# Side-chain replacements in a nanobody designed against rhodocoxin

Target, rhodocoxin from Pseudomonadota: MPGVTVILREGEAVAVEAEIGVSMMEAIRNAGIDEVVALCGGSCSCATCHVFVEEGAEALPEMGADEADMLECSLYRQPNSRLSCQLPVTAATAGLVVRIAPEE

Starting nanobody (VHH): EVQLVESGGGLVQPGGSLTLSCAASGFTFRIIEDAWYRQAPGKKRELVAGIFSDGSILYDDSVKGRFTISRDNAKNSVYLQMNSLRAEDTAVYYCARLERLPSLRAEFVWGQGTLVTVSS

The two are predicted to dock like this:
């Protein structure tokens, strides 16, 4: 299981062993991290799964139009913003570092 | 393990400026990010600014345009230039380093904090 680092809003770095085939949002929630809420259930119609990719972005798919549109509405959008529901866990995502965006 | 020591905090008037410094000593296997966090009285600690190993920078929206993070690799030091300070910037400011360990795990190391008070 590839290991991913999740940075919580207060600065705690949590190691998450993620199952290949789930989304990064699911992996974070399955690890018991409730700062990612996923109100839309991962349908890309809200930004509650918003993260900043701090390392490992080269292993992630390009941002789709729906994801880009949703992030453009976010108060906290940065160049490294992604929606974790759109980020698949693969072997290549081992060592990925993401920071949970501030609550909107 | 690396050690971080902040300096430069103090009392300043609204609209004033301060520069915070963070001196790192000891060994770091690999830096992912150097960051400043702050914690205001009665509030949770929050990210203020981060500077990544590739030089890219992240700011909290509330400080964007007023604060500037920088790093001097030769001095192993990180700085936060704070301009146009407001009362809401009053907090203890912490330097933090996210480092990659030889085990490939990423962990934060924290400084002790330096108090910034913005008051007339």
């Amino acid at each position: 299981m590839p290991g991913v680092t999740v940075i919580l809003r207060e600065g705690e770095a949590v190691a998450v062993e993620a199952e290949i085939g789930v989304s990064m949002m699911e992996a974070i929630r399955n690890a018991g991290i409730d700062e990612v809420v996923a109100l839309c259930g991962g349908s890309c119609s809200c930004a509650t799964c918003h993260v900043f990719v701090e390392e490992g972005a080269e292993a992630l798919p390009e941002m789709g139009a729906d994801e880009a549109d949703m992030l453009e509405c976010s108060l906290y959008r940065q160049p490294n913003s992604r929606l974790s529901c759109q980020l698949p866990v693969t072997a290549a995502t081992a060592g990925l570092v993401v920071r949970i965006a501030p609550e909107e | 393990e690396v050690q971080l020591v902040e300096s430069g905090g103090g009392l300043v008037q609204p609209g004033g400026s301060l520069t915070l410094s963070c001196a790192a000593s000891g060994f770091t296997f690999r830096i992912i990010e150097d960051a400043w966090y702050r914690q205001a009285p009665g509030k949770k600690r929050e990210l203020v600014a981060g500077i990544f190993s590739d030089g890219s920078i992240l700011y909290d929206d509330s400080v964007k345009g007023r604060f500037t993070i920088s790093r001097d690799n030769a001095k192993n030091s990180v700085y936060l230039q704070m301009n146009s300070l407001r009362a809401e910037d009053t907090a203890v400011y912490y330097c933090a380093r996210l480092e990659r360990l030889p085990s490939l795990r990423a962990e934060f190391v924290w400084g002790q904090g330096t108090l910034v008070t913005v008051s007339s």

The site lies mostly on the target's strands. It includes a largely nonpolar stretch (G3, V4, T5, I7, G11, A13 and A15), the acidic pair E54 and E55, the basic R99, and a polar loop bearing Q78 and N80. Numbering is sequential along each chain and follows no antibody scheme.

All structures and binding effects described here are computed, not measured. Each variant is made from the best design so far and compared with it, and every replacement is in the binder.

## The CDRs across the site

The first variant combines E33->Q, F52->L, L58->Y and F108->L. Binder E33 forms a salt bridge with target R99 and lies near E54, against which binder F52 rests. L58 meets target Q78, and F108 covers target I7, G11 and A13. Predicted affinity falls sharply. No reliable complex emerges, and the loss cannot be assigned to any one replacement.

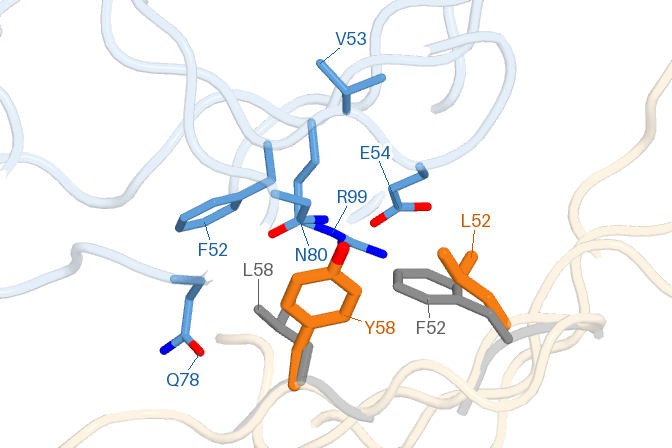
L58->Y and F52->L on the earlier pose, with old side chains gray, new ones orange and target residues, including E54, Q78 and R99, blue. Here and below, any dashes link polar atoms that lie close in one sampled model; the discussion ignores those that don't recur across predictions.

Y59->K and L98->V alter a residue whose backbone hydrogen-bonds to target Q78 and one that grazes target I7, A13, E54 and V97. In terms of predicted binding, this is a large step backward. The binder's placement becomes uncertain, leaving no contacts to explain why.

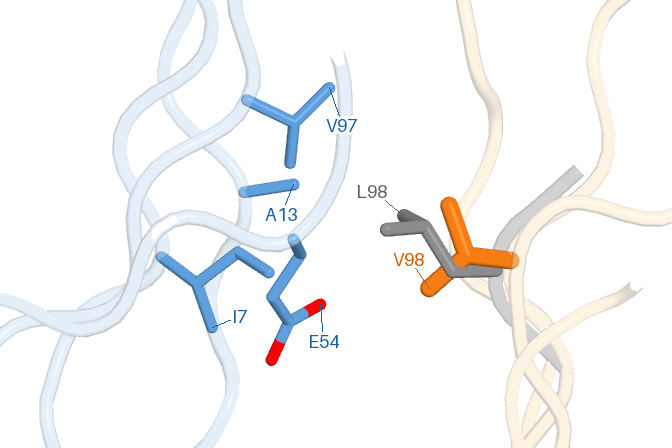
L98->V on the earlier pose, near target I7, A13, E54 and V97.

L58->I and A106->K change the residues lying against target Q78 and T5, respectively. The computed change in binding is a large decrease. No dependable pose results; one possibility is that lysine is too long for the space alanine occupies.

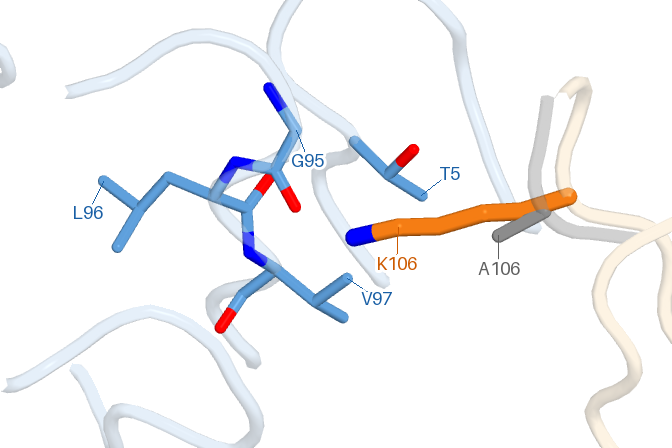
A106->K on the earlier pose, beside target T5, G95 and V97.

I32->R and F108->G replace an isoleucine touching target E55 and the ring covering target I7, G11 and A13. Modelled affinity drops steeply. The complex is unresolved, but glycine has no side chain to take over the ring's packing, which may contribute.

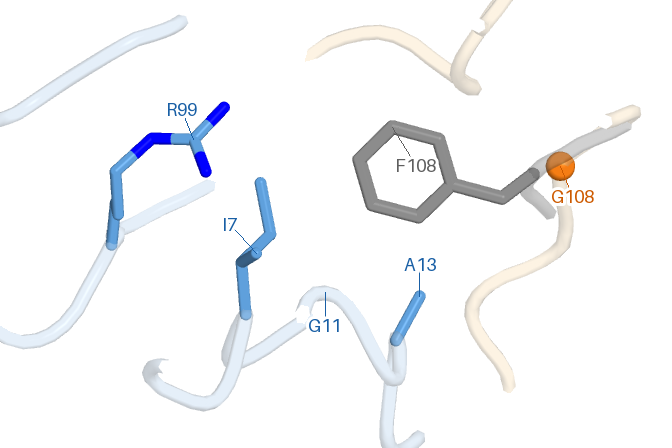
F108->G on the earlier pose, with target I7, G11, A13 and R99.

L58->Y, at target Q78, is next paired with R105->L, where arginine has no lasting target contact. For predicted binding, the pair is an improvement, and both replacements are carried forward. Y58 keeps the Q78 contact and L105 settles against target A15. Binder L98 now packs against target I7, while F108 leaves target A13. Leucine plausibly suits this nonpolar surface better than arginine, though tyrosine may share the credit.

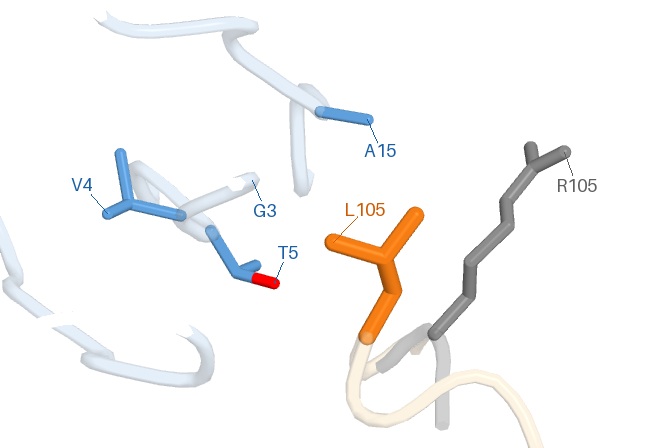
R105->L beside target G3, V4, T5 and A15.

## CDR3 and the target's strands

E33->D, L105->Y, E107->Y and F108->D are made together. On the target, E33 pairs with R99, L105 meets A15, E107 brushes A13, and F108 covers I7 and G11. The expected effect on binding is a large decrease. No trustworthy pose is found, although placing aspartate's charge against a nonpolar patch is a plausible cost.

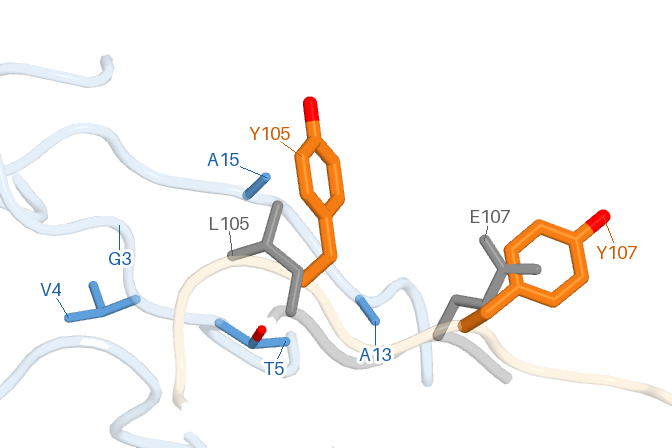
L105->Y and E107->Y on the earlier pose, near target G3, V4, A13 and A15.

E99->I and L104->G change a binder glutamate with no stable target partner and a leucine that only skims target G95. Predicted affinity rises, and both are retained. I99 likewise has no partner and G104 still skims G95, so the contacts do not explain the gain. An effect on the shape of CDR3 is possible.

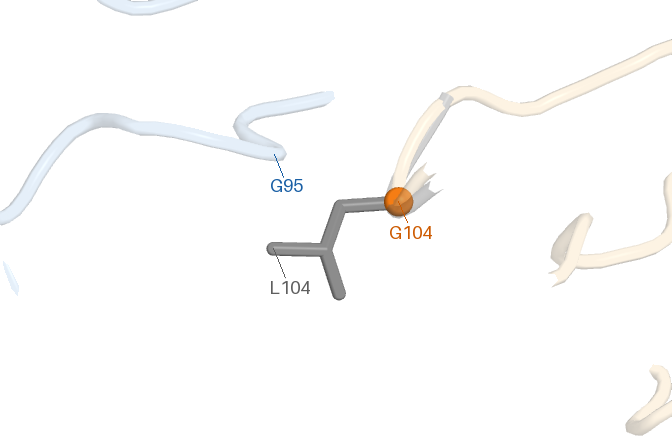
L104->G next to target G95.

Y58->L and L105->R restore two starting residues. At this stage Y58 rests on target Q78, and L105 on target G3, V4 and A15. In modelled binding, this is a major setback. The pose shifts, with L58 meeting target F52 and Q78 and R105 scarcely reaching A15. Binder L98 loses target I7, and A106 loses a backbone hydrogen bond to target T5. The tyrosine and leucine together thus appear to help seat CDR3.

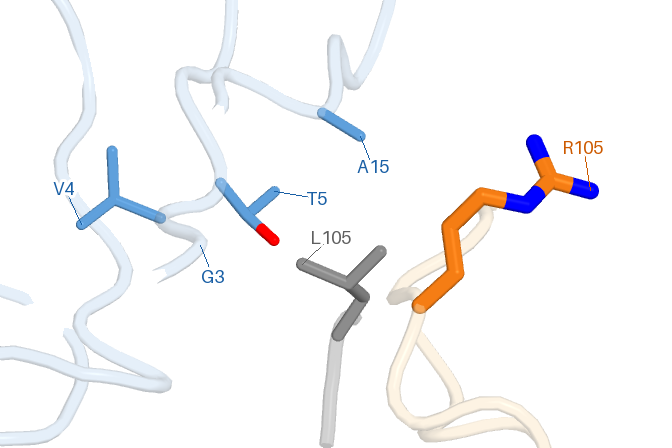
L105->R beside target G3, V4, T5 and A15.

## The acidic pair and its surroundings

E33->R reverses a negative charge near target E54, while R100->I replaces an arginine that forms a salt bridge with target E55 and a hydrogen bond to the G95 backbone. Computed binding shows a large decrease. The binder has no well-defined placement. Any relief of repulsion at E54 may be outweighed by losing the bonds of R100.

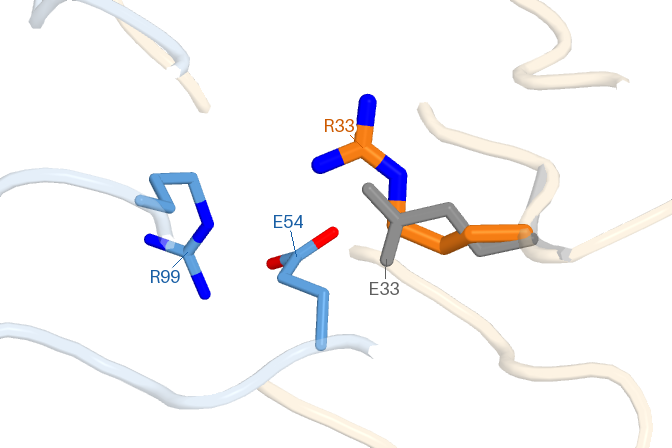
E33->R on the earlier pose, with target E54 and R99.

E33->Q, Y58->Q, R100->L and F108->T alter the residues facing target E54, Q78, E55 and I7, respectively. Predicted affinity falls. Q33 hydrogen-bonds to target R99 and T108 to the G11 backbone, but Q58 makes only glancing contact, and L100 lies against E55 without a salt bridge. Binder I32 and L47 also lose their packing. The new hydrogen bonds apparently do not repay these losses.

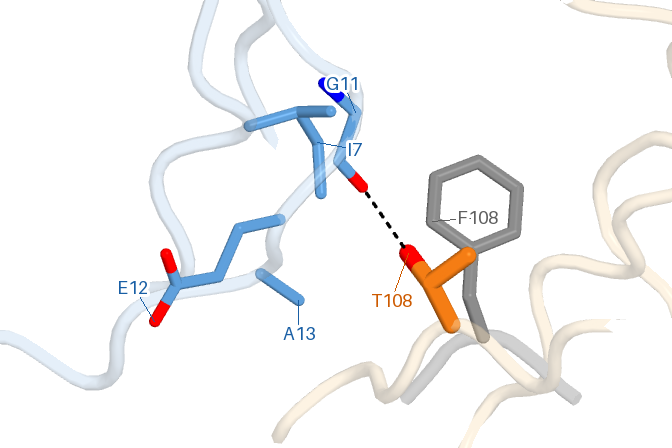
F108->T near target I7, G11, E12 and A13.

R30->I and R100->I replace both arginines that form salt bridges with target E55. In terms of expected binding, this is a long step backward. No credible pose is obtained. Isoleucine cannot balance a carboxylate, so lost charge pairing is a likely cause.

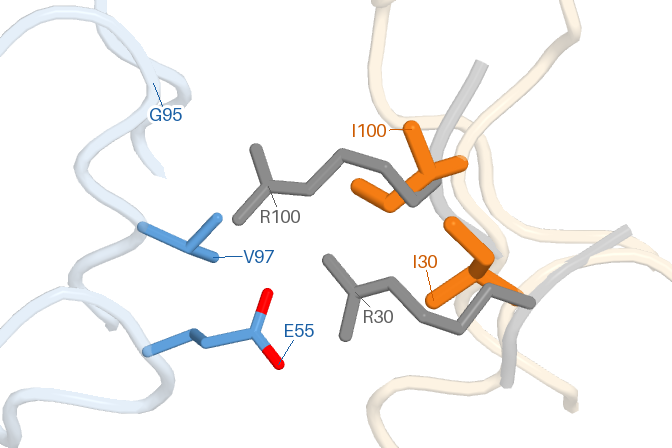
R100->I and R30->I on the earlier pose, around target E55, G95 and V97.

## The strand surface and the polar loop

L98->N changes a leucine packed against target I7, and A106->Q an alanine that touches target T5 and hydrogen-bonds to it through the backbone. The modelled result is a large decrease in binding. The geometry is uncertain, but glutamine may crowd the approach to T5, and asparagine is a poor match for nonpolar I7.

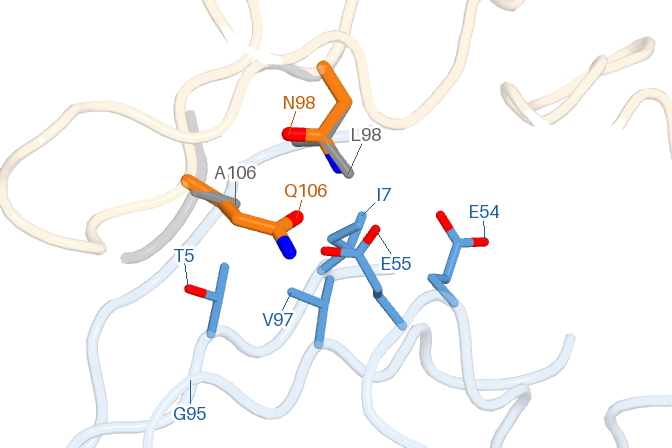
A106->Q and L98->N on the earlier pose, near target T5, I7 and V97.

F29->G, F52->Y, I57->T and L105->W come next. Binder F29 and I57 have no persistent target contacts, binder F52 leans on target E54, and L105 covers target G3, V4 and A15. Predicted affinity rises, and all four are carried forward. Y52 keeps its packing and adds hydrogen bonds to target E54 and N80, while W105 extends its coverage to V16 and E17. Binder I32 gains target E54 and A106 gains V97, although L98 loses I7. Since G29 and T57 still lack partners, the added hydroxyl and broad indole are the likelier contributors, but neither is tested alone.

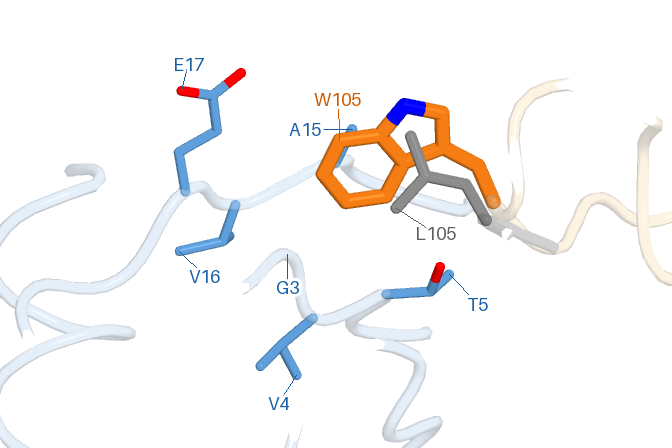
L105->W with target G3, V4, T5, A15, V16 and E17.

E33->H and Y52->Q replace the acid near target E54 and the tyrosine bonded to target E54 and N80. For computed binding, the variant is far behind the best design so far. Both new residues hydrogen-bond to E54, and H33 also packs against it, but position 52 gives up its own packing and the N80 bond. A rigid ring linking two partners may be worth more than a flexible amide reaching one.

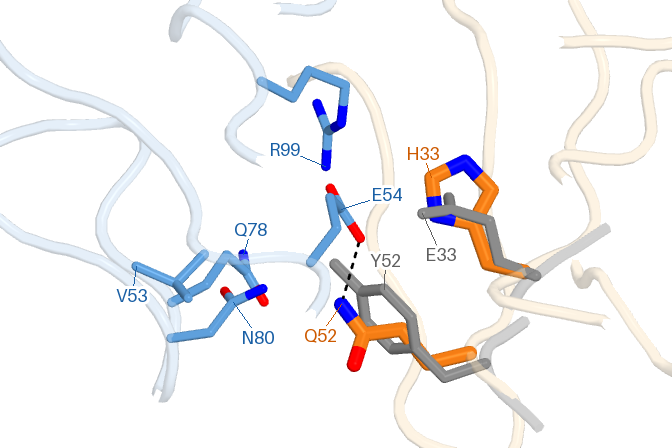
Y52->Q and E33->H near target E54, N80 and R99.

R30->Y, I32->L, W105->Q and F108->R change two partners of target E55, the indole spanning target G3, V4 and A15 to E17, and the ring on target I7 and G11. The predicted change in binding is a decrease. Y30, L32 and Q105 make only marginal contacts, and R108 hydrogen-bonds to the G11 backbone. Framework R45 and W110 engage target E12, but the bond from binder A106 to target T5 is lost. Reduced packing and the missing R30 salt bridge probably outweigh the additions.

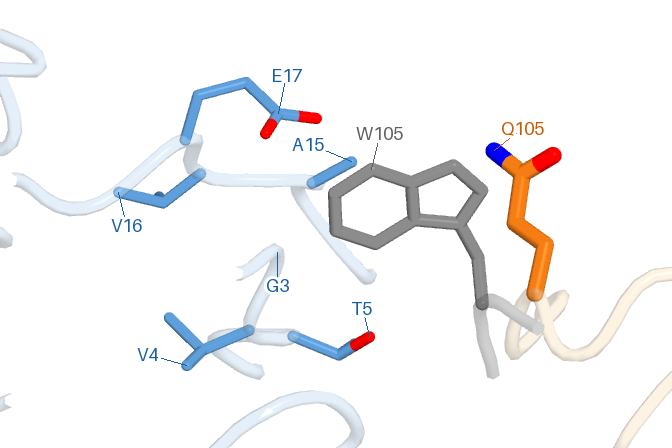
W105->Q with target G3, V4, T5, A15, V16 and E17.

E33->R, near target E54, is combined with A106->L, where alanine fits against target T5 and V97. Expected affinity falls steeply. The binder cannot be placed reliably. Lysine, glutamine and leucine at 106 all accompany this result, suggesting a size limit, although each comes with another replacement.

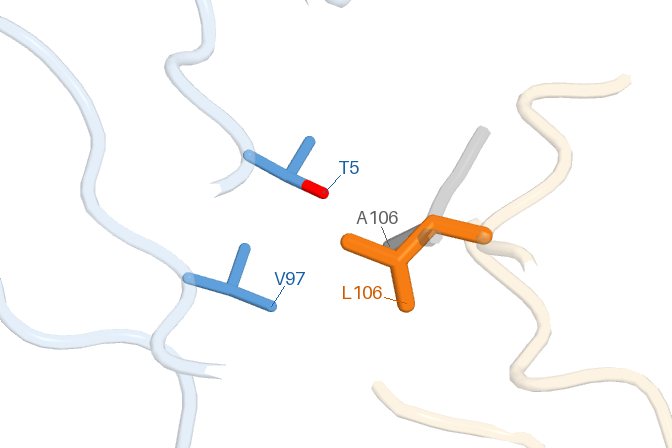
A106->L on the earlier pose, beside target T5 and V97.

Y58->Q and W105->R replace the tyrosine now lying against target Q78 and R99 and the indole over the target's A15 patch. In terms of modelled binding, this is a step backward. Q58 still touches Q78 and hydrogen-bonds to target E54, and binder E33 and Y37 bond to target R99. However, R105 only grazes A15, and A106 loses its T5 hydrogen bond and V97 contact. Again, added polar bonds seem a poor trade for aromatic packing.

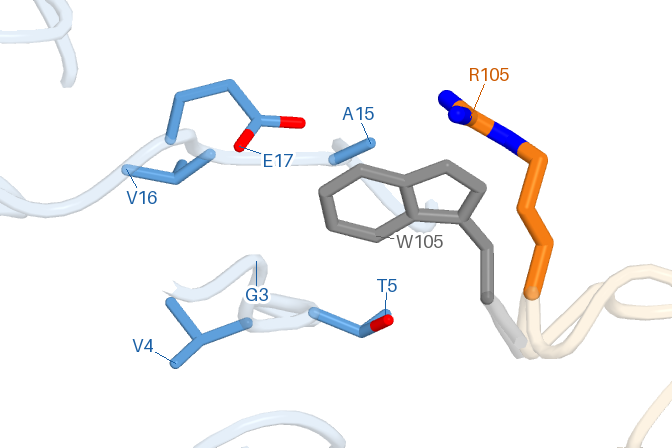
W105->R with target G3, V4, T5, A15, V16 and E17.

E33->Y and F108->W enlarge the residue near target E54 and the one covering target I7 and G11. The computed effect is a large decrease in binding. Y33 hardly engages the target, whereas W108 packs against I7 and A13 and hydrogen-bonds to the G11 backbone. Binder K44 gains a salt bridge to target E10, but binder I32, Y37 and A106 each lose a contact. The extra bulk may disturb the fit, though the contacts do not fully explain so large a loss.

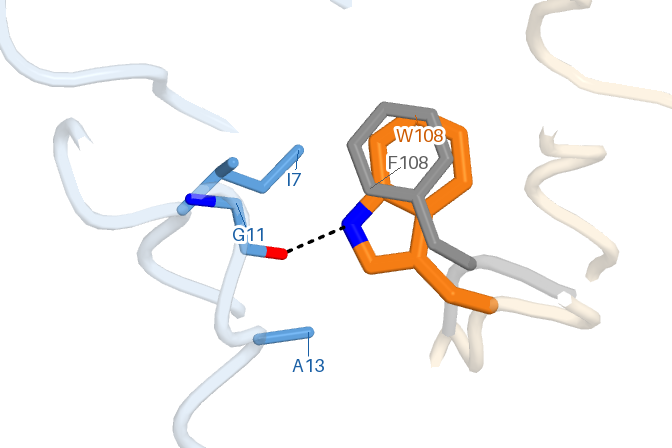
F108->W beside target I7, G11 and A13.

R30->N, E33->N, Y52->K and Y58->Q alter the binder residues facing target E55, E54, N80, Q78 and R99. For predicted binding, this is a severe setback. N33 hydrogen-bonds to E54 and Q58 to R99, but N30 has no stable partner and K52 only brushes target V53 and E54. Losing a salt bridge and two packed rings is the probable cost.

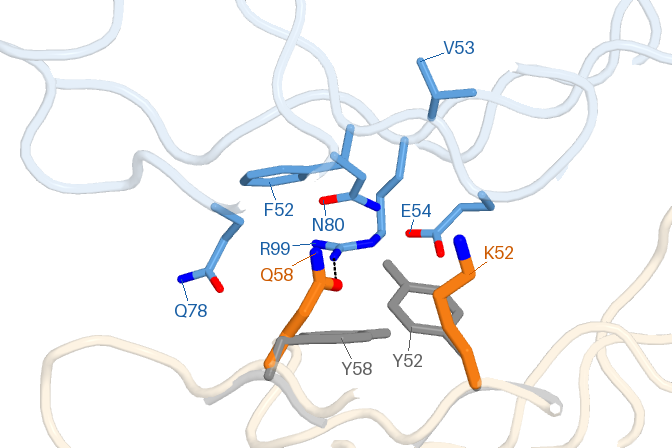
Y58->Q and Y52->K near target V53, E54, Q78, N80 and R99.

## The whole interface

The best design overall carries F29->G, F52->Y, I57->T, L58->Y, E99->I, L104->G and R105->W, the last by way of leucine. It is predicted to bind far better than the starting nanobody, and its interface is modelled with confidence.

Final sequence: EVQLVESGGGLVQPGGSLTLSCAASGFTGRIIEDAWYRQAPGKKRELVAGIYSDGSTYYDDSVKGRFTISRDNAKNSVYLQMNSLRAEDTAVYYCARLIRLPSGWAEFVWGQGTLVTVSS

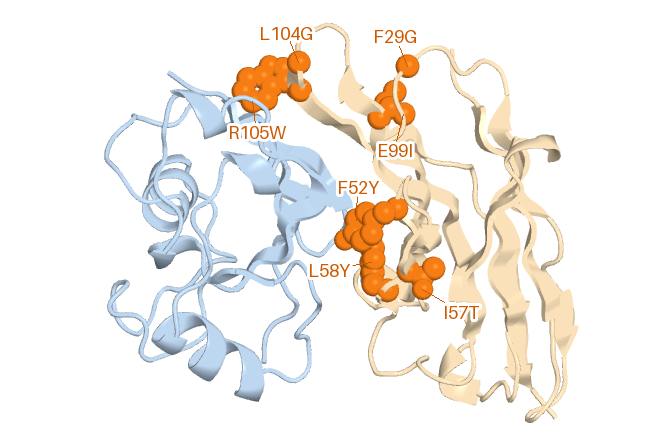
The final complex, with the target pale blue, the binder pale orange and side chains that differ from the start as orange spheres.

Along the target's strands, the predictions favor a broad hydrophobic side chain at binder position 105, with tryptophan in the best design. They also favor a small alanine at 106, whose backbone bonds to target T5, and phenylalanine at 108 over target I7 and G11. On the polar side, they favor binder R30 and R100 paired with target E55, I32 packed alongside, Y52 linking target E54 and N80, and Y58 against target Q78 and R99. Framework Y37, K44, R45 and W110 complete the interface around target E10 and G11, as does L47 at target R99.

The predictions disfavor arginine or glutamine at 105, larger residues at 106, and loss of the E55 salt bridges or of the rings at 52 and 58. Every variant that changes binder E33 or F108 also fares worse, even though E33 sits near a like charge. Because replacements are always made in groups, these preferences are inferences from combinations and are not established for any single position.